# Fitting a helical minibinder to a MarR family regulator

An arginine near the C-terminus marks one edge of the binding site on this target, a MarR family winged helix-turn-helix transcriptional regulator from an unclassified Chitinophaga. The site runs from there across largely nonpolar helical surface to the N-terminal segment, and faces a 73-residue minibinder.

Target sequence: MEKGIDLTPDMYFILRHLWGEQDGCRQQELADKTDKDKASLTKLIDNLEKRVLVRRSVDGEDRRSKRVWLTNDGKNLKQIVYPLALQVVETAEAGVNKEDILRVKETLDQLVSNLRRG

Starting binder: MKKKEKKEKRKEARKVLKIYIKYVKEAKKKGKMDDEQAKIILILAFYLADAISGGEDPEEIYEFAFEVALALQ

Predicted starting complex, target first:
Amino acid sequence: MEKGIDLTPDMYFILRHLWGEQDGCRQQELADKTDKDKASLTKLIDNLEKRVLVRRSVDGEDRRSKRVWLTNDGKNLKQIVYPLALQVVETAEAGVNKEDILRVKETLDQLVSNLRRG
Amino acid sequence: MKKKEKKEKRKEARKVLKIYIKYVKEAKKKGKMDDEQAKIILILAFYLADAISGGEDPEEIYEFAFEVALALQ
């Protein structure tokens, strides 16, 4: 079974930022970007490091600070994870034309907006 | 200010999605829900979460969909 990925949604959220523009950033910068306190982020990074998806290094300018890097496995995991998310959407929308899907999404947005007013 | 409002909508959407995931997992454990029912509920909850989040960040769609995929595996 190709689907036995050992990631929590919070670990995925951290990886999403690293896959974007945050690979190699300082751990505090990552905490700020993800709106997580230092302890929570450290625990998530520990879990990712245990899975060999990231590694940490001492910052060259501040030895008390650490940078967080994707490993090769961490970089490659994107190629596995994105198709799983796409498959959920494709299964739900099979046989429905894209204009109808757009209309449903716009209507749901309006319903949510209406309920927030009251 | 607008960034803060967007973050709060995202947090709200995540909380709602987690509620549905927890309910579905417990109902399946008790034998009160089958796999087809779980799939229907969680995929529809994905669209609800996207609407609650405001739908302005295309990457949020992938995050919600991934969370549903994990729950369905």

Every structure and outcome here comes from computational prediction, with nothing measured in an assay. Mutations are always in the binder, and each step is made on, and compared with, the running best.

## 1. Positions 63 and 66

Helix 3 receives arginine in place of Glu63 and tyrosine in place of Phe66. Glu63 lies against target Tyr12 and Phe13, and Phe66 against target Leu7, Tyr12 and Val81.

The pair is predicted to stabilize the complex and becomes the running best. Arg63 rests on target Pro9 and Phe13 and forms a salt bridge with Asp10. Tyr66 adds contacts with target Ile5 and Pro9 and a hydrogen bond to the Leu7 backbone. Charge pairing and broader packing may both contribute.

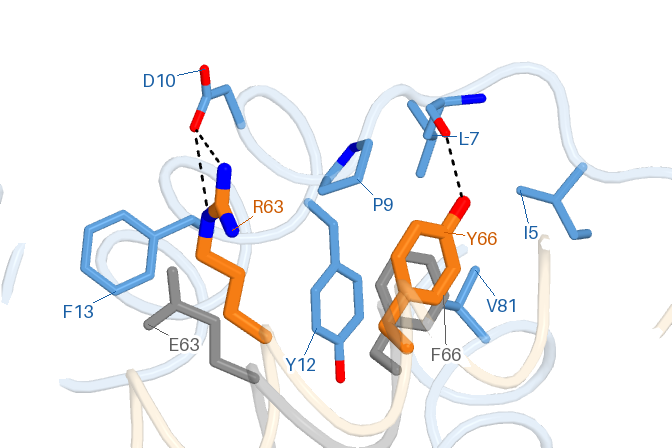
Arg63 and Tyr66 near target Leu7, Asp10 and Tyr12, with old side chains gray, new ones orange and target residues blue. Dashes in these pictures mark polar contacts in a single prediction; the discussion ignores those that don't recur across predictions.

## 2. Positions 47 and 68

This step puts isoleucine in place of Tyr47 and leucine in place of Val68. Tyr47, on helix 2, covers target Ala92, Glu93 and Lys105 and hydrogen-bonds to Glu93; Val68, on helix 3, touches target Val88.

The mutations are predicted to destabilize the complex severely, leaving no reliable pose. Isoleucine lacks tyrosine's reach and hydroxyl, a plausible cause, though Leu68 may share responsibility.

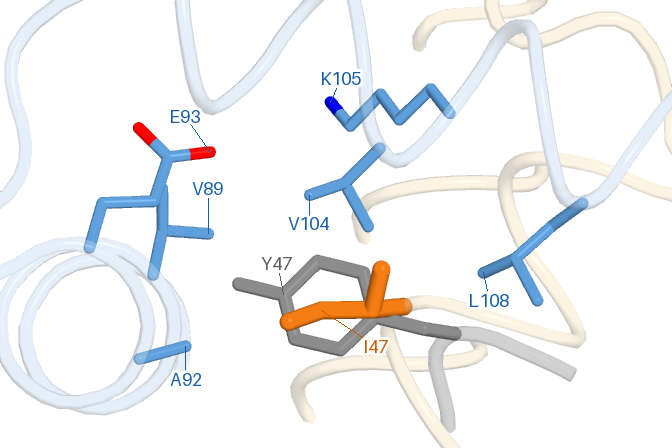
Isoleucine in place of Tyr47, with target Ala92, Glu93 and Lys105.

## 3. Positions 12 and 52

Two partners of target Arg116 change, with arginine in place of Glu12 and glycine in place of Ile52. Glu12 reaches it from helix 1 through a salt bridge, Ile52 from helix 2 through a backbone hydrogen bond.

A large destabilization is predicted, and the binder's placement becomes uncertain. Arg12 would set like charges together, while glycine may loosen helix 2.

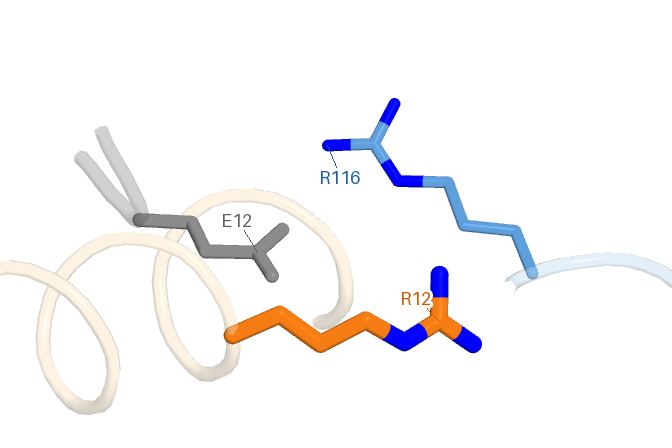
Arginine in place of Glu12 beside target Arg116, overlaid on the earlier pose.

## 4. Positions 12 and 66

Here the binder takes proline in place of Glu12 and leucine in place of Tyr66. The former pairs with target Arg116; the latter sits among target Ile5, Leu7, Pro9, Tyr12 and Val81.

The pair is predicted to destabilize the complex greatly, with no dependable arrangement emerging. Proline removes the charge and probably distorts helix 1, and leucine may underfill the ring's niche.

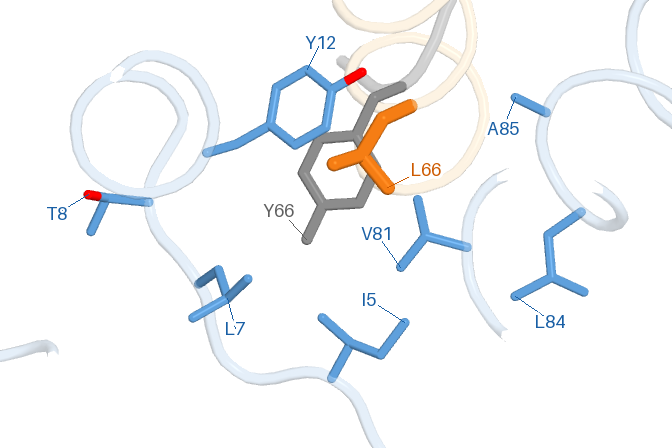
Leucine in place of Tyr66, among target Leu7, Tyr12 and Val81.

## 5. Positions 59 and 60

Helix 3 gets glutamine in place of Glu59 and arginine in place of Glu60. Glu59 contacts target Phe13, Arg16 and His17, forming a salt bridge with Arg16, while Glu60 only grazes Phe13.

The prediction is a strongly destabilized complex of uncertain geometry. Losing two acids and adding a base probably suits the neighborhood of target Arg16 poorly.

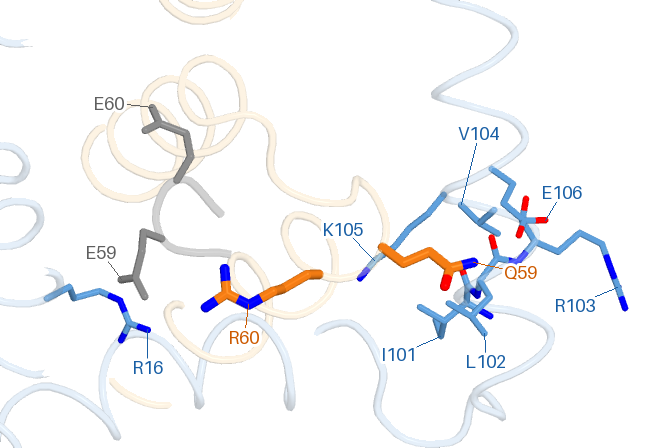
Gln59 and Arg60 overlaid on the earlier pose, with target Arg16 and residues Ile101 to Glu106.

## 6. Position 60

The sole mutation is leucine in place of Glu60, at the fringe of target Phe13.

It is predicted to destabilize the complex sharply, and no convincing pose remains. So slight a contact does not explain the result; the acid may matter for overall charge or the binder's own fold.

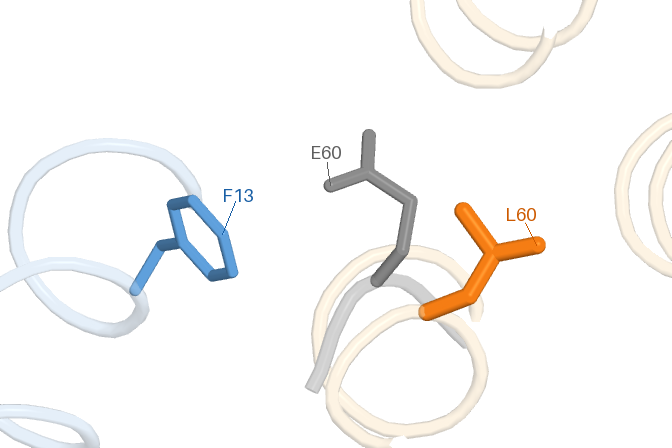
Leucine in place of Glu60 near target Phe13.

## 7. Position 9

Helix 1 carries arginine in place of Lys9, which lies against target Arg116 despite their like charges.

Predicted stability is essentially unchanged, and the running best stands. Arg9 keeps both the contact and the presumed repulsion.

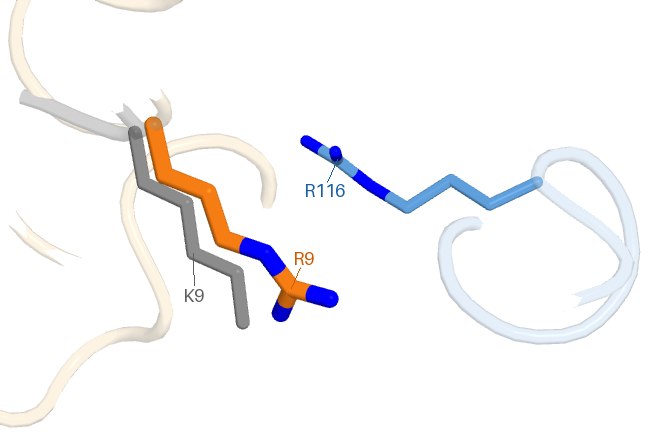
Arginine in place of Lys9 beside target Arg116.

## 8. Positions 9 and 63

This step combines isoleucine in place of Lys9, the neighbor of target Arg116, with lysine in place of Arg63, the partner of target Asp10.

Together they are predicted to destabilize the complex. Ile9 still touches target Arg116, and Lys63 keeps its salt bridge but approaches target Lys36. Elsewhere, binder Glu12 loses Arg116 and binder Phe46 loses Val89. These shifts may outweigh the relief of repulsion at position 9.

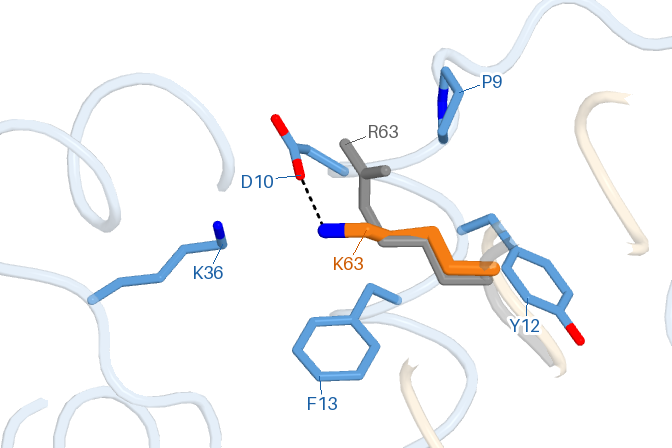
Lysine in place of Arg63, with target Asp10, Phe13 and Lys36.

## 9. Position 51

Helix 2 takes aspartate in place of Ala51, whose methyl group rests on target Leu108.

This mutation is predicted to destabilize the complex greatly. Asp51 leaves Leu108 and hydrogen-bonds to the backbone of target Asp109, bringing two acids together. Repulsion and lost nonpolar packing probably cost more than the bond returns.

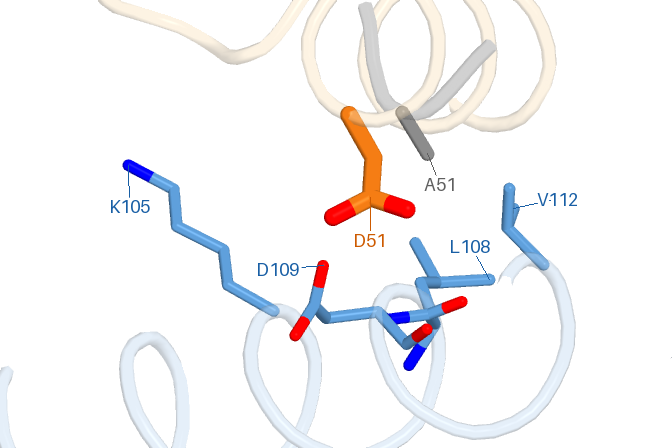
Aspartate in place of Ala51, near target Leu108 and Asp109.

## 10. Positions 10 and 62

The mutations are lysine in place of Arg10, which forms a salt bridge with target Asp35, and lysine in place of Tyr62, which leans on target Arg16.

Severe destabilization is predicted, without a trustworthy pose. Lys10 conserves its charge, whereas Lys62 would put a cation beside Arg16. That makes position 62 the likelier cause, though neither is tested alone.

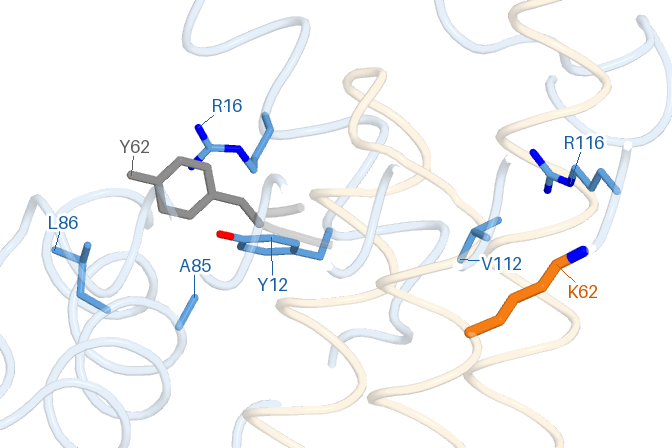
Lysine in place of Tyr62, overlaid on the earlier pose near target Tyr12 and Arg16.

## 11. Positions 14 and 63

Both salt bridges to target Asp10 are altered, with threonine in place of Arg14 and isoleucine in place of Arg63. Arg14 also lies near target Lys36.

The pair is predicted to destabilize the complex. Thr14 makes no lasting contact, and Ile63 keeps only the packing on target Pro9 and Phe13. Binder Arg10 also loses its bridge to Asp35, so weaker charge pairing is the likely reason.

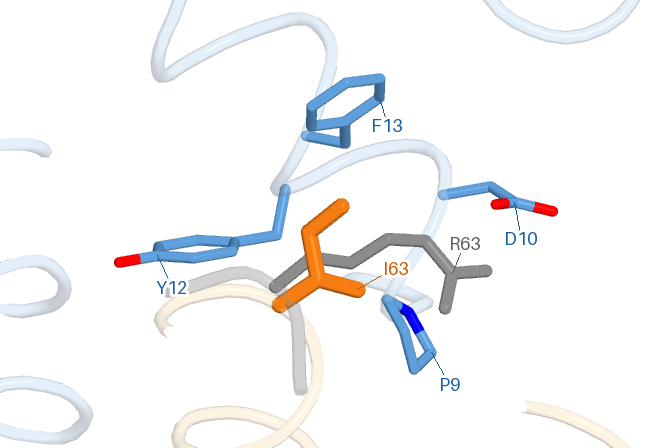
Isoleucine in place of Arg63, with target Pro9, Asp10 and Phe13.

## 12. Positions 62 and 67

Helix 3 receives isoleucine in place of Tyr62 and glycine in place of Glu67, which touch target Arg16 and Pro9 respectively.

The complex is predicted to be much less stable, and its geometry is unresolved. Losing the ring beside Arg16 could be responsible, as could glycine's weakening of the helix.

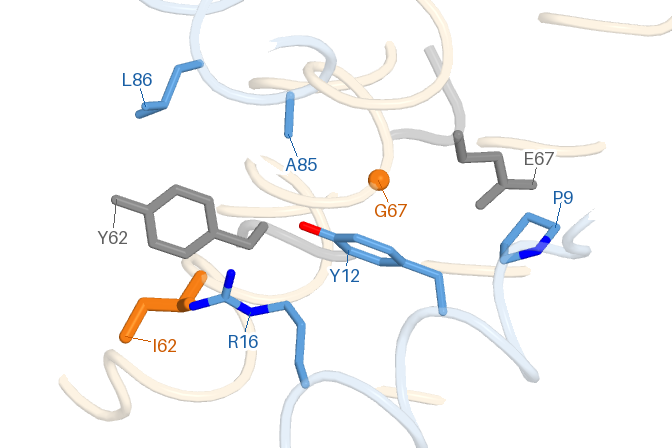
Ile62 and Gly67 overlaid on the earlier pose, near target Pro9 and Arg16.

## 13. Positions 9 and 52

Arginine in place of Lys9 returns, now with leucine in place of Ile52. Both old residues contact target Arg116, Ile52 through a backbone hydrogen bond.

No appreciable change in stability is predicted, so neither is carried forward. Both contacts persist, and Leu52 adds packing on target Val112 without evident benefit.

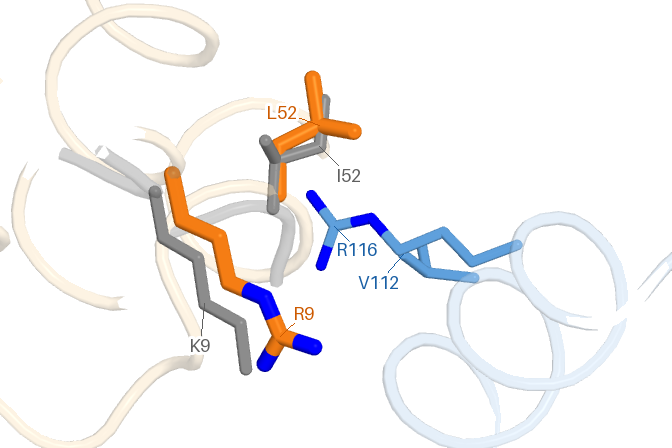
Arg9 and Leu52 with target Val112 and Arg116.

## 14. Position 12

The only change is alanine in place of Glu12, the salt-bridge partner of target Arg116.

It is predicted to destabilize the complex strongly. Ala12 has no steady target contact; binder Tyr47 also loses Ala92, while Ile52 gains Val112. Because alanine suits helices, the missing charge pair is the probable cause, and it may contribute in steps 3 and 4.

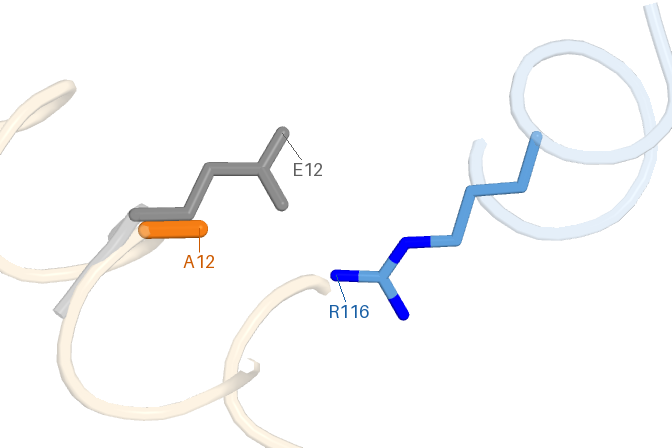
Alanine in place of Glu12, opposite target Arg116.

## 15. Positions 61 and 66

Helix 3 takes phenylalanine in place of Ile61 and phenylalanine in place of Tyr66. Ile61 has no consistent target contact, while Tyr66 occupies the niche by target Tyr12 and hydrogen-bonds to the Leu7 backbone.

The pair is predicted to stabilize the complex and becomes the running best. Phe61 reaches target Val89 and Lys105, and Phe66 retains most of the packing without the hydrogen bond. The new surface covered by Phe61 plausibly explains the gain, and the hydroxyl at 66 appears dispensable.

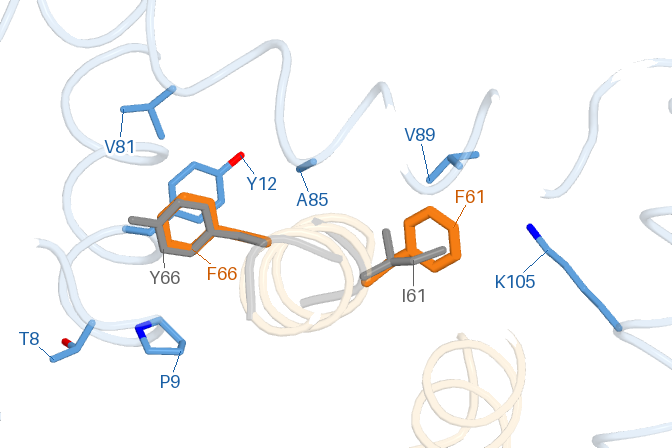
Phe61 and Phe66 with target Tyr12, Val81, Val89 and Lys105.

## 16. Position 46

Helix 2 carries methionine in place of Phe46, which lies on target Val88 and Val89.

This mutation is predicted to stabilize the complex and is carried forward. Met46 touches only Val88, which binder Ala65 and Val68 no longer contact. The contacts do not explain the gain, although a flexible chain may fit better near the added Phe61.

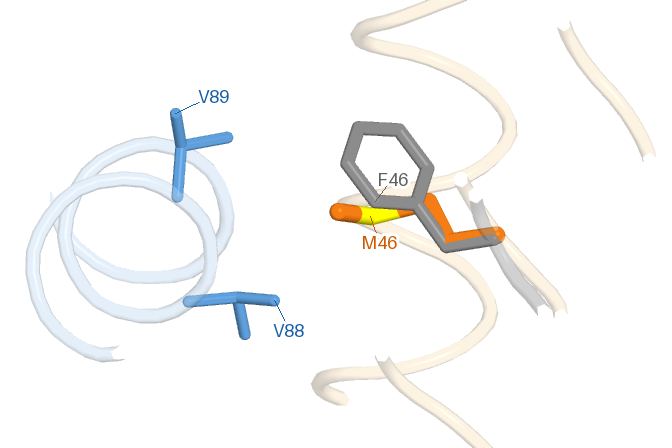
Methionine in place of Phe46, with target Val88 and Val89.

## 17. Positions 12 and 52

The binder takes isoleucine in place of Glu12 and phenylalanine in place of Ile52, which hold target Arg116 by a salt bridge and a backbone hydrogen bond respectively.

The combination is predicted to destabilize the complex. Phe52 preserves the hydrogen bond, but Ile12 makes no stable contact, again suggesting a cost for losing the acid.

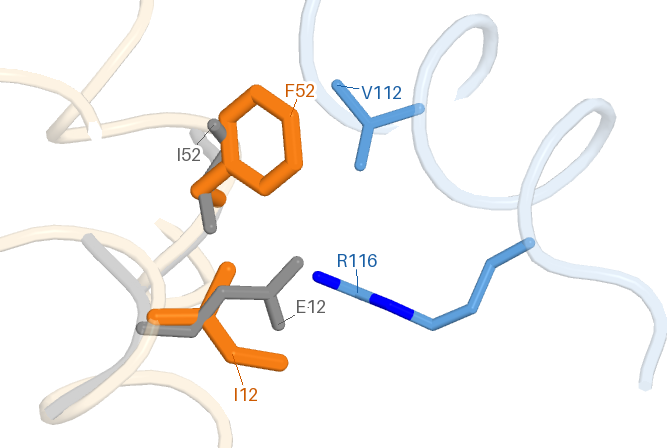
Ile12 and Phe52 with target Val112 and Arg116.

## The resulting design

The best design overall comes from step 16. It differs from the start by Met46, Phe61 and Arg63, and is predicted to form a far more stable complex, with a confidently modelled interface.

Final binder: MKKKEKKEKRKEARKVLKIYIKYVKEAKKKGKMDDEQAKIILILAMYLADAISGGEDPEEFYRFAFEVALALQ

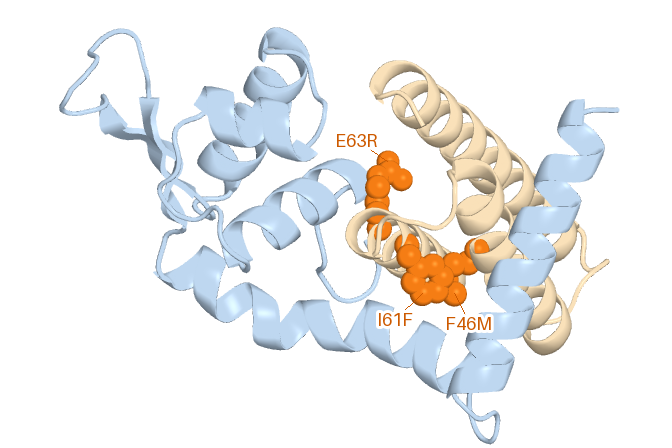
The whole final complex, with the target pale blue, the binder pale orange and side chains that differ from the start as orange spheres.

## What this target wants

The predictions favor a nonpolar center bordered by complementary charges. In the center, they favor binder Met46 on target Val88, Phe61 on Val89 and Lys105, a small nonpolar residue at 51 against Leu108, and an aromatic ring at 66 near Tyr12. Binder Tyr47 and Tyr62 seem worth keeping, though both are changed only in pairs.

At the border, the clearest preference is for binder Glu12 opposite target Arg116. Paired mutations also support binder Glu59 by target Arg16, and arginines at 14 and 63 by target Asp10. Binder positions 9 and 52 tolerate conservative exchanges.

The predictions argue against removing Glu12, placing an acid at 51, or putting leucine at the seemingly peripheral position 60. Less certainly, they disfavor new positive charge near target Arg16, and glycine or proline in the binder's helices.